The target is NGG1p interacting factor NIF3: MGKLVKIVVFVPKTHTDVVRQAMGDAGAGKIGNYSHCSFSIDGFGRYKPTESAKLFIGEVGKFEEVAEERVEYVCDRDKAKMVIAAIKKVHPYEEVAFDIYPLLSEEEL

The starting antibody Fv (chains numbered sequentially; H: marks heavy, L: light, and target residues have no prefix): VH: QVQLVQSGAEVKKPGASVKVSCKASGYTFTDYFMNWVRQAPGQGLEWMGEIHLEFGLTYYDEKFQGRVTMTRDTSISTAYMELSRLRSDDTAVYYCARDGIKKNGDEEYWGQGTTVTVSS VL: DIQMTQSPSFLSASVGDRVTITCRASQSIYKGLAWYQQKPEKAPKRLIYKASYLASGVPSRFSGSGSGTEFTLTISSLQPEDFATYYCQQDYNYPYTFGQGTKLEIK

Here is the predicted structure of the unmutated complex.
Amino acid sequence: MGKLVKIVVFVPKTHTDVVRQAMGDAGAGKIGNYSHCSFSIDGFGRYKPTESAKLFIGEVGKFEEVAEERVEYVCDRDKAKMVIAAIKKVHPYEEVAFDIYPLLSEEEL
Amino acid sequence: QVQLVQSGAEVKKPGASVKVSCKASGYTFTDYFMNWVRQAPGQGLEWMGEIHLEFGLTYYDEKFQGRVTMTRDTSISTAYMELSRLRSDDTAVYYCARDGIKKNGDEEYWGQGTTVTVSS
Amino acid sequence: DIQMTQSPSFLSASVGDRVTITCRASQSIYKGLAWYQQKPEKAPKRLIYKASYLASGVPSRFSGSGSGTEFTLTISSLQPEDFATYYCQQDYNYPYTFGQGTKLEIK
Repeated sequence: MGKLVKIVVFVPKTHTDVVRQAMGDAGAGKIGNYSHCSFSIDGFGRYKPTESAKLFIGEVGKFEEVAEERVEYVCDRDKAKMVIAAIKKVHPYEEVAFDIYPLLSEEEL
Repeated sequence: QVQLVQSGAEVKKPGASVKVSCKASGYTFTDYFMNWVRQAPGQGLEWMGEIHLEFGLTYYDEKFQGRVTMTRDTSISTAYMELSRLRSDDTAVYYCARDGIKKNGDEEYWGQGTTVTVSS
Repeated sequence: DIQMTQSPSFLSASVGDRVTITCRASQSIYKGLAWYQQKPEKAPKRLIYKASYLASGVPSRFSGSGSGTEFTLTISSLQPEDFATYYCQQDYNYPYTFGQGTKLEIK
């Protein structure tokens, strides 16, 4: 396993700036002499809230389509839990959609 | 059941430091952020910052940056706020609050407050 | 920083009255707003989160509404225990600023 991971989070447009900032502030996106290095793509999140959901957007039992960004950061593996905690703090959703991908380093090739 | 108990009142001179403690009981300490909020006599509430109790991640209001340090000791379920280079306008009641910003409506708990008086 | 401005700063009312307090944000905070009640020499207590959701144990006479930059807290029928100071706080972006407060006194 390399020392880096990619953290991907899906964020409604209302909160993309605050989530992106919080991830960088927690240590994601350090590349050389640069900090807060991220990438994002516009898209749509789709889901159907169940009876127990406490909602930021949408209605229980109805399919929702929400404009979102897929926000990506490369991050030291040992910082990942801290970055995830920062995401959860500022993200508007009760359950946050994020993925963590292990990365190979060039030295491992 | 859930309690946050803060350290006692402090009287300090300008230029000194104060360290306020906030001891937690009745829940799993490390799953939360601890917020610090102060209130000067006759004034409103002022958010100072917060710390993630497991990871130590901190966020401070910039007006306190360089003077405030928030820490925790998970072995004794205690959070700390230290304010240095005290001025007379730092006289206030200082509160700790568990997850005062939690968006899902879980119960929010506050300490009883710690009075810090800064006078010459 | 996002500045939160409450109005009125002071309000005098009688038991049974309907009371409305407003809070304005200097920029959109969407629904990232909480309302607090504070009685003299006591810690604050959260009443409302996400602009309109009632916190656990809070009486149903309290309600919150609004989004974006304009928010209201309403007490539908004022009770003797409701005389306190009320604060809004935004939790959209750091730092999580409070309004200046509204003191509600018995007429």

Every structure and outcome here is a model's prediction, not an experimental result.

Q: Would the H:N104W plus L:N93F variant outcompete the starting sequence for the target?

A: No, it is predicted to lose badly. H:N104 in CDR-H3 only grazes K54, while L:N93 in CDR-L3 rests against V18. With both asparagines replaced by aromatics, the antibody cannot be placed reliably on the target. The added bulk may not fit at one or both sites. The starting design remains the parent sequence.

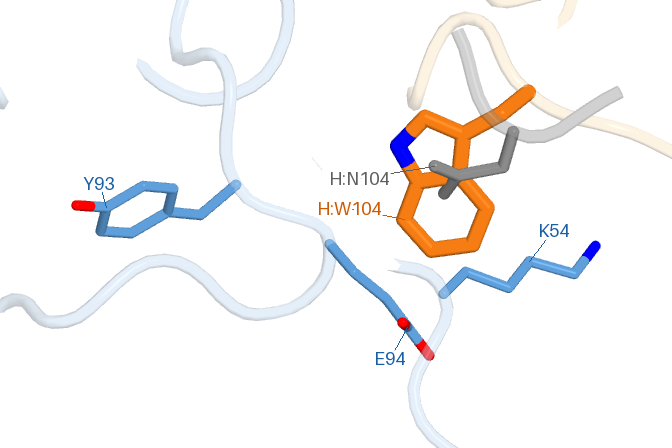
H:N104W near target K54, Y93 and E94, with the old side chain gray, the new one orange and target residues blue. Throughout, dashed lines are the polar contacts of just the one model drawn; the text counts only contacts that most of the models share.

Q: What happens to binding if we introduce H:N104K and L:Y30S?

A: Predicted binding decreases sharply. L:Y30 in CDR-L1 lies against T14, and serine offers far less surface. A lysine at H:104 could also bring positive charge close to K54. Both explanations are inferences, since the variant has no dependable bound structure.

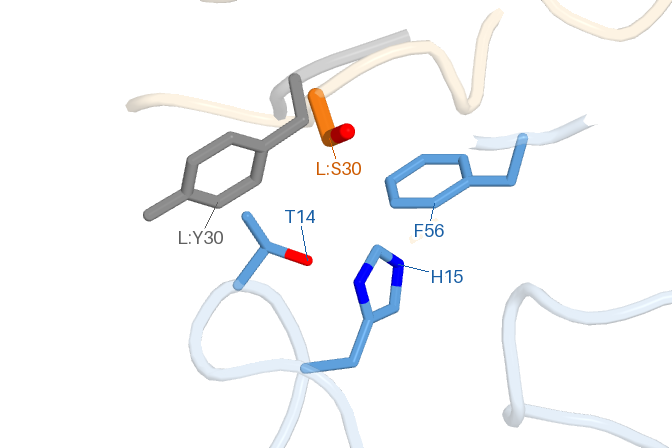
L:Y30S laid onto the parent's pose, near target T14, H15 and F56.

Q: Would H:F55W with H:Y59M tighten or loosen the grip on the target?

A: Loosen it greatly, the model predicts. In CDR-H2, H:F55 sits against the helical residues K81, M82 and A85, while H:Y59 brushes A22, D25 and A86. The new contacts are uncertain. Tryptophan may be too large for that patch, or the tyrosine ring may matter more than its light contacts suggest.

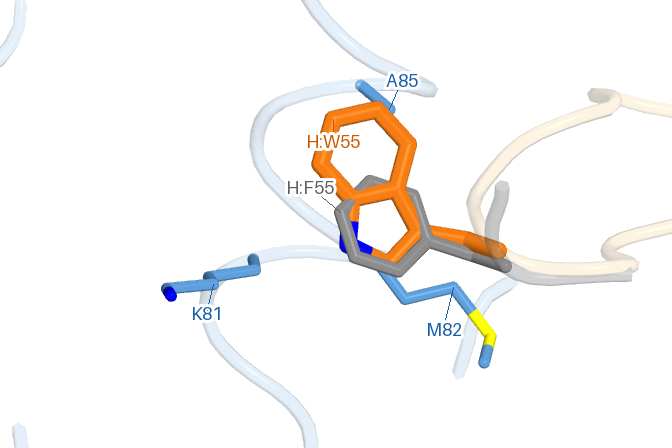
H:F55W laid onto the parent's pose, beside target K81, M82 and A85.

Q: Which direction does affinity move with H:I101P and H:K103A?

A: Nowhere much; predicted affinity stays about level. Both CDR-H3 residues are marginal in this pose, with H:I101 skimming K89 and H:K103 skimming K89 and V90. Afterward, the proline has no consistent partner and the alanine just reaches E94. Little is lost or gained, and neither swap is kept.

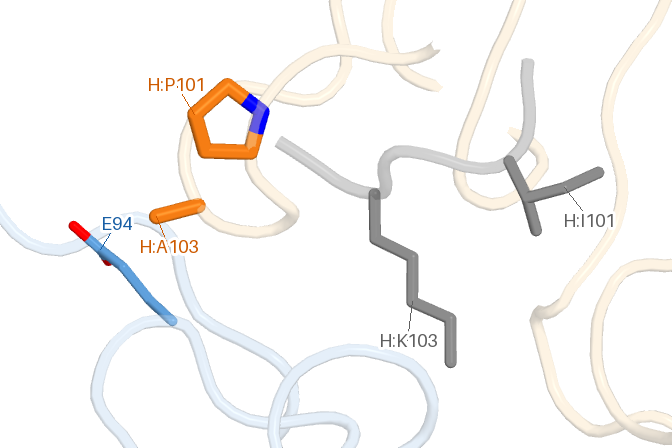
H:K103A and H:I101P near target E94, with the old binder laid onto the new pose.

Q: H:F33W plus L:Y49F: good idea or bad idea for binding?

A: Good idea; predicted affinity rises. In CDR-H1, H:W33 lies against K89 as the phenylalanine did, and H:E50 now adds close packing to its salt bridge with that lysine. Framework residue L:49 loses its hydroxyl and trades a hydrogen bond to K54 for packing against it. A broad, electron-rich indole plausibly suits a lysine, but either swap could supply the gain. Both enter the parent sequence.

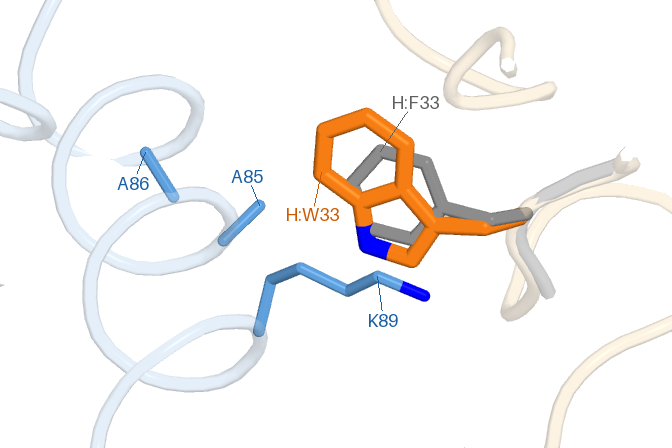
H:F33W beside target A85, A86 and K89.

Q: Would the H:W33Q plus H:H52L variant outcompete this new parent sequence?

A: No, it is expected to lose by a wide margin. In the parent, H:W33 meets K89 and H:H52 in CDR-H2 meets A85, one helical turn away. The variant removes both rings and yields no trustworthy complex. Glutamine and leucine may be poor substitutes for flat surfaces along this helix.

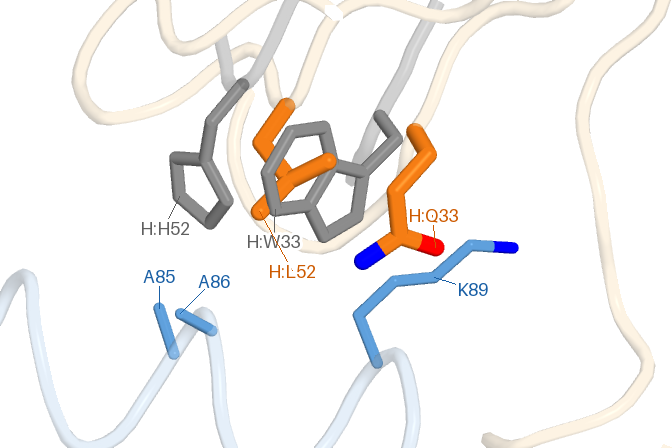
H:W33Q and H:H52L beside target A85, A86 and K89.

Q: What happens to binding if H:W33Q comes with L:Y96Q?

A: Modelled binding decreases steeply. H:W33 and the CDR-L3 residue L:Y96 both press on K89, and with glutamines in their places no clear binding arrangement emerges. Two steps now cast suspicion on H:W33Q, suggesting that K89 favors an aromatic neighbor there, though neither tests that swap alone.

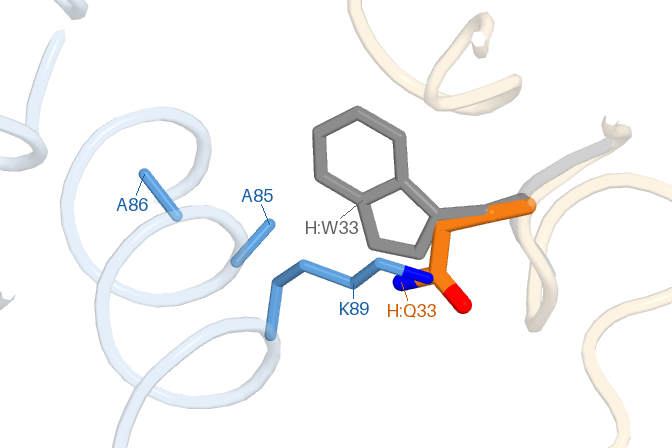
H:W33Q laid onto the parent's pose, near target A85, A86 and K89.

Q: Would H:I101P with H:K102N tighten or loosen the grip?

A: Tighten it, according to the prediction. H:I101 has no regular contact in the parent, whereas proline lightly meets A85, K88 and K89. Position H:102 moves from grazing E94 to resting on K88. Next door, H:K103 gains a hydrogen bond to the K89 backbone and contact with V90. In exchange, H:E50 and L:Y96 lose their packing against K89, as does H:H52 against A85.

Proline may shape the loop, while removing a positive charge may ease its approach to two target lysines. H:I101P brought no gain alongside H:K103A, so its neighbors seem to matter. Both swaps join the parent sequence.

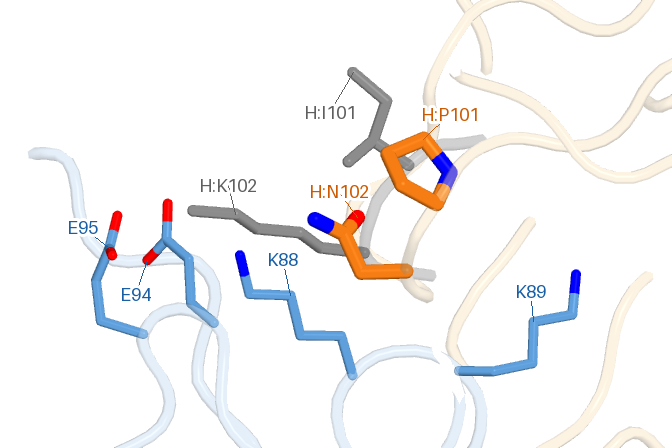
H:K102N and H:I101P near target K88, K89, E94 and E95.

Q: Which direction does affinity move with H:L53A and H:K103A?

A: Downward, in the model. Position H:53 in CDR-H2 has no lasting target contact before or after. Alanine at H:103 gives up the K89 backbone bond and the V90 contact, and H:N104 loses its packing and backbone hydrogen bond with E94, although H:E50 regains packing on K89. The lysine probably matters more now that it engages the target, but an indirect cost of H:L53A remains possible.

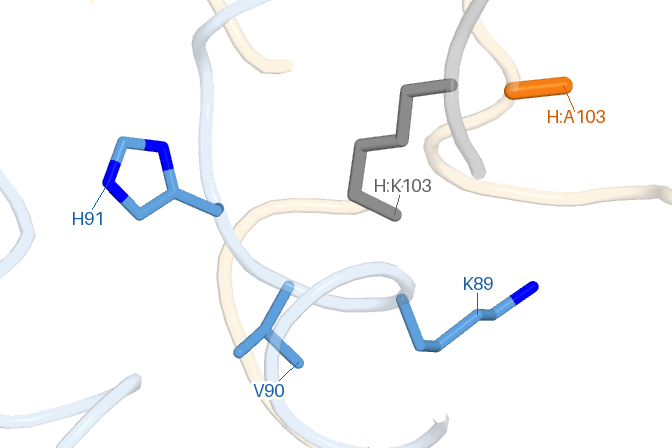
H:K103A beside target K89, V90 and H91.

Q: H:L57I, H:N102D and L:Y94A together: good idea or bad idea?

A: Bad idea; predicted binding drops a long way. In the parent, H:L57 in CDR-H2 nestles against A26 and M82, H:N102 contacts K88, and L:Y94 in CDR-L3 brushes K89 and V90. Aspartate might seem a natural partner for K88, yet the variant has no convincing placement. Isoleucine's different branching could spoil a hydrophobic fit, but the three effects cannot be separated.

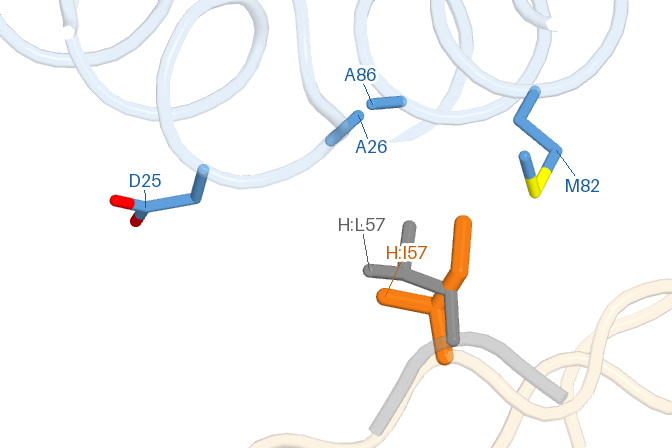
H:L57I among target D25, A26, M82 and A86.

Q: Would a variant with H:E50D, H:P101E and L:Y53Q outcompete the parent sequence?

A: No, the model expects it to lose. The shorter H:D50 in CDR-H2 keeps the salt bridge to K89, but H:E101 loses proline's light contacts. In CDR-L2, L:Y53 lies along K54 and hydrogen-bonds to the L55 backbone, whereas glutamine merely grazes L55. The H:K103 contact with V90, the H:N104 bond to E94 and the L:Y30 contact with F56 also go, while L:Y96 regains packing on K89. Weaker engagement of the target's loops plausibly explains the decline.

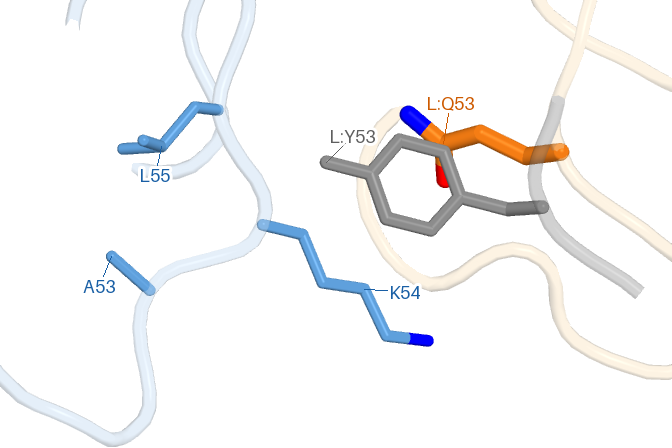
L:Y53Q beside target A53, K54 and L55.

Q: What happens to binding on introducing H:P101G and L:Y94H?

A: Computed binding decreases. Both positions lose their faint target contacts. H:K103 shifts from V90 to P92, and H:N104 loses its bond to the E94 backbone. Renewed packing by H:E50 on K89 and H:H52 on A85 apparently does not compensate. Glycine may leave CDR-H3 too flexible, though the histidine could also contribute.

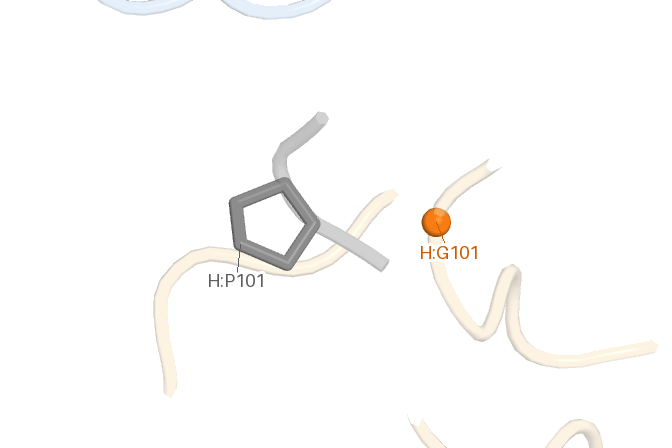
H:P101G, with the old binder laid onto the new pose and no target residue close enough to draw.

Q: Would H:F55I with L:Y96H tighten or loosen the grip?

A: Loosen it severely, by the model's estimate. The parent's H:F55 spans K81, M82 and A85, while L:Y96 now only skims K89 and V90. The variant's position is too uncertain to read contacts from. Both tryptophan and isoleucine at H:55 have accompanied large losses, which suggests a preference for phenylalanine's shape, although each came with a second swap.

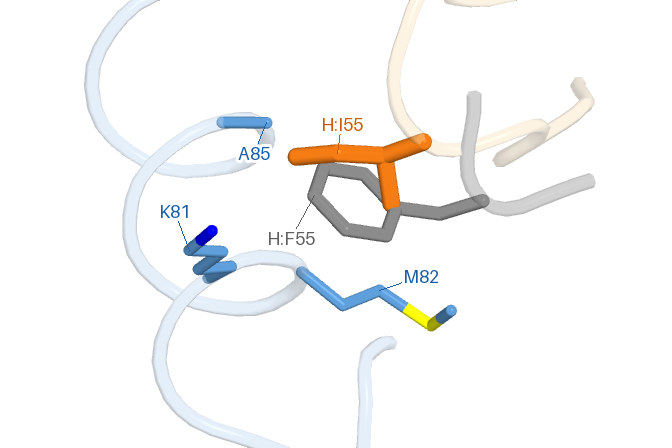
H:F55I beside target K81, M82 and A85.

Q: Which direction does affinity move with H:G100S, L:K31G and L:Y94R?

A: Upward, in the prediction. The backbone of H:G100 in CDR-H3 hydrogen-bonds to K89, which serine only brushes. In CDR-L1, L:G31 gives up the lysine's slight contact with F56. L:R94 grazes K89 and V90 as tyrosine did, and H:N104 loses its bond to the E94 backbone. These contacts do not explain the gain. All three swaps pass into the parent sequence.

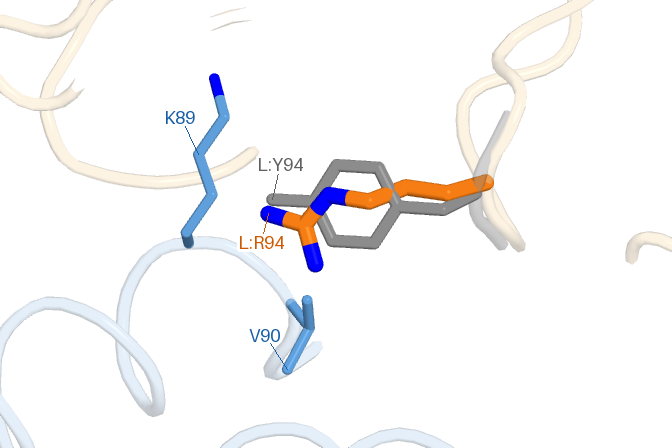
L:Y94R near target K89 and V90.

Q: L:G31H plus L:N93D: good idea or bad idea for binding?

A: Bad idea; modelled binding drops heavily. Histidine adds a glancing contact with F56 where glycine had none, and L:D93 rests on V18 just as asparagine did. So little change in contacts leaves the loss unexplained. One possibility is the cost of stripping water from a charged aspartate beside a hydrophobic valine. Neither swap is kept.

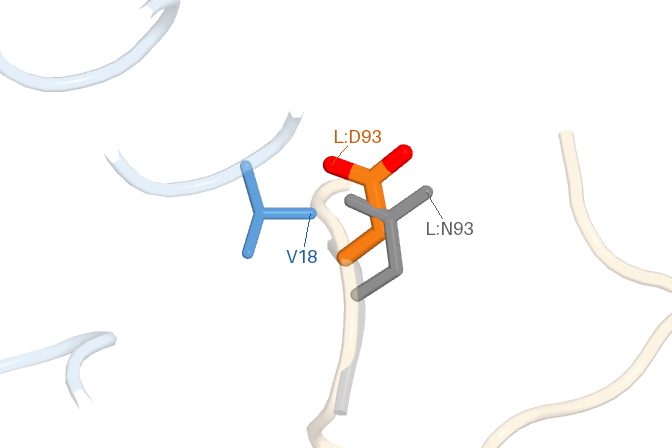
L:N93D beside target V18.

The best design carries H:F33W, H:G100S, H:I101P, H:K102N, L:K31G, L:Y49F and L:Y94R. It is predicted to bind far better than the start, with moderate confidence in its modelled interface.

Final sequence: VH: QVQLVQSGAEVKKPGASVKVSCKASGYTFTDYWMNWVRQAPGQGLEWMGEIHLEFGLTYYDEKFQGRVTMTRDTSISTAYMELSRLRSDDTAVYYCARDSPNKNGDEEYWGQGTTVTVSS VL: DIQMTQSPSFLSASVGDRVTITCRASQSIYGGLAWYQQKPEKAPKRLIFKASYLASGVPSRFSGSGSGTEFTLTISSLQPEDFATYYCQQDYNRPYTFGQGTKLEIK

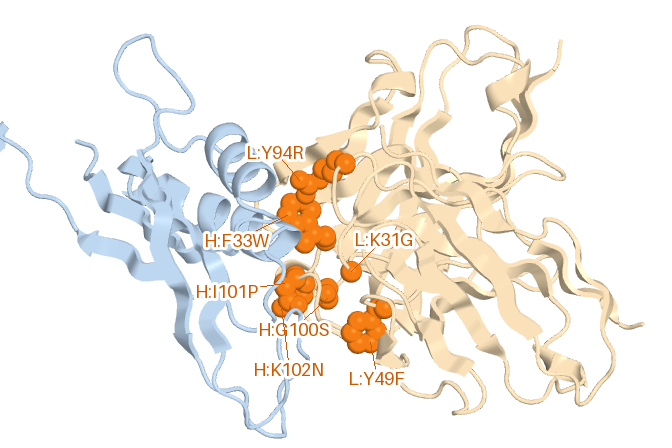
The final complex, with the target pale blue, the binder pale orange and side chains that differ from the start as orange spheres.

The predictions favor a binder that surrounds target K89 with an aromatic face at H:W33, acidic partners at H:E50 and H:D99, and a long hydrogen-bond donor at H:K103 that reaches its backbone and V90. Nearby, they favor proline at H:101 paired with neutral asparagine at H:102 against K88, while H:N104 meets E94. The helical patch of A26, K81, M82 and A85 suits the hydrophobic shapes of H:F55 and H:L57, with H:Y59 alongside on D25.

On the light chain, the favored design uses tyrosines for packing and backbone hydrogen bonds: L:Y30 at T14 and F56, L:Y53 at K54 and L55, and L:Y92 at T14, H15 and V18. L:K50 bonds to the K54 backbone, and the small, neutral L:N93 covers V18.

The predictions argue against removing the rings at H:33, L:30, L:53 or L:96, reshaping H:55 or H:57, shortening an engaged H:K103, enlarging H:104, or putting bulk or negative charge at L:93. Because every step combines swaps, each of these preferences is an inference.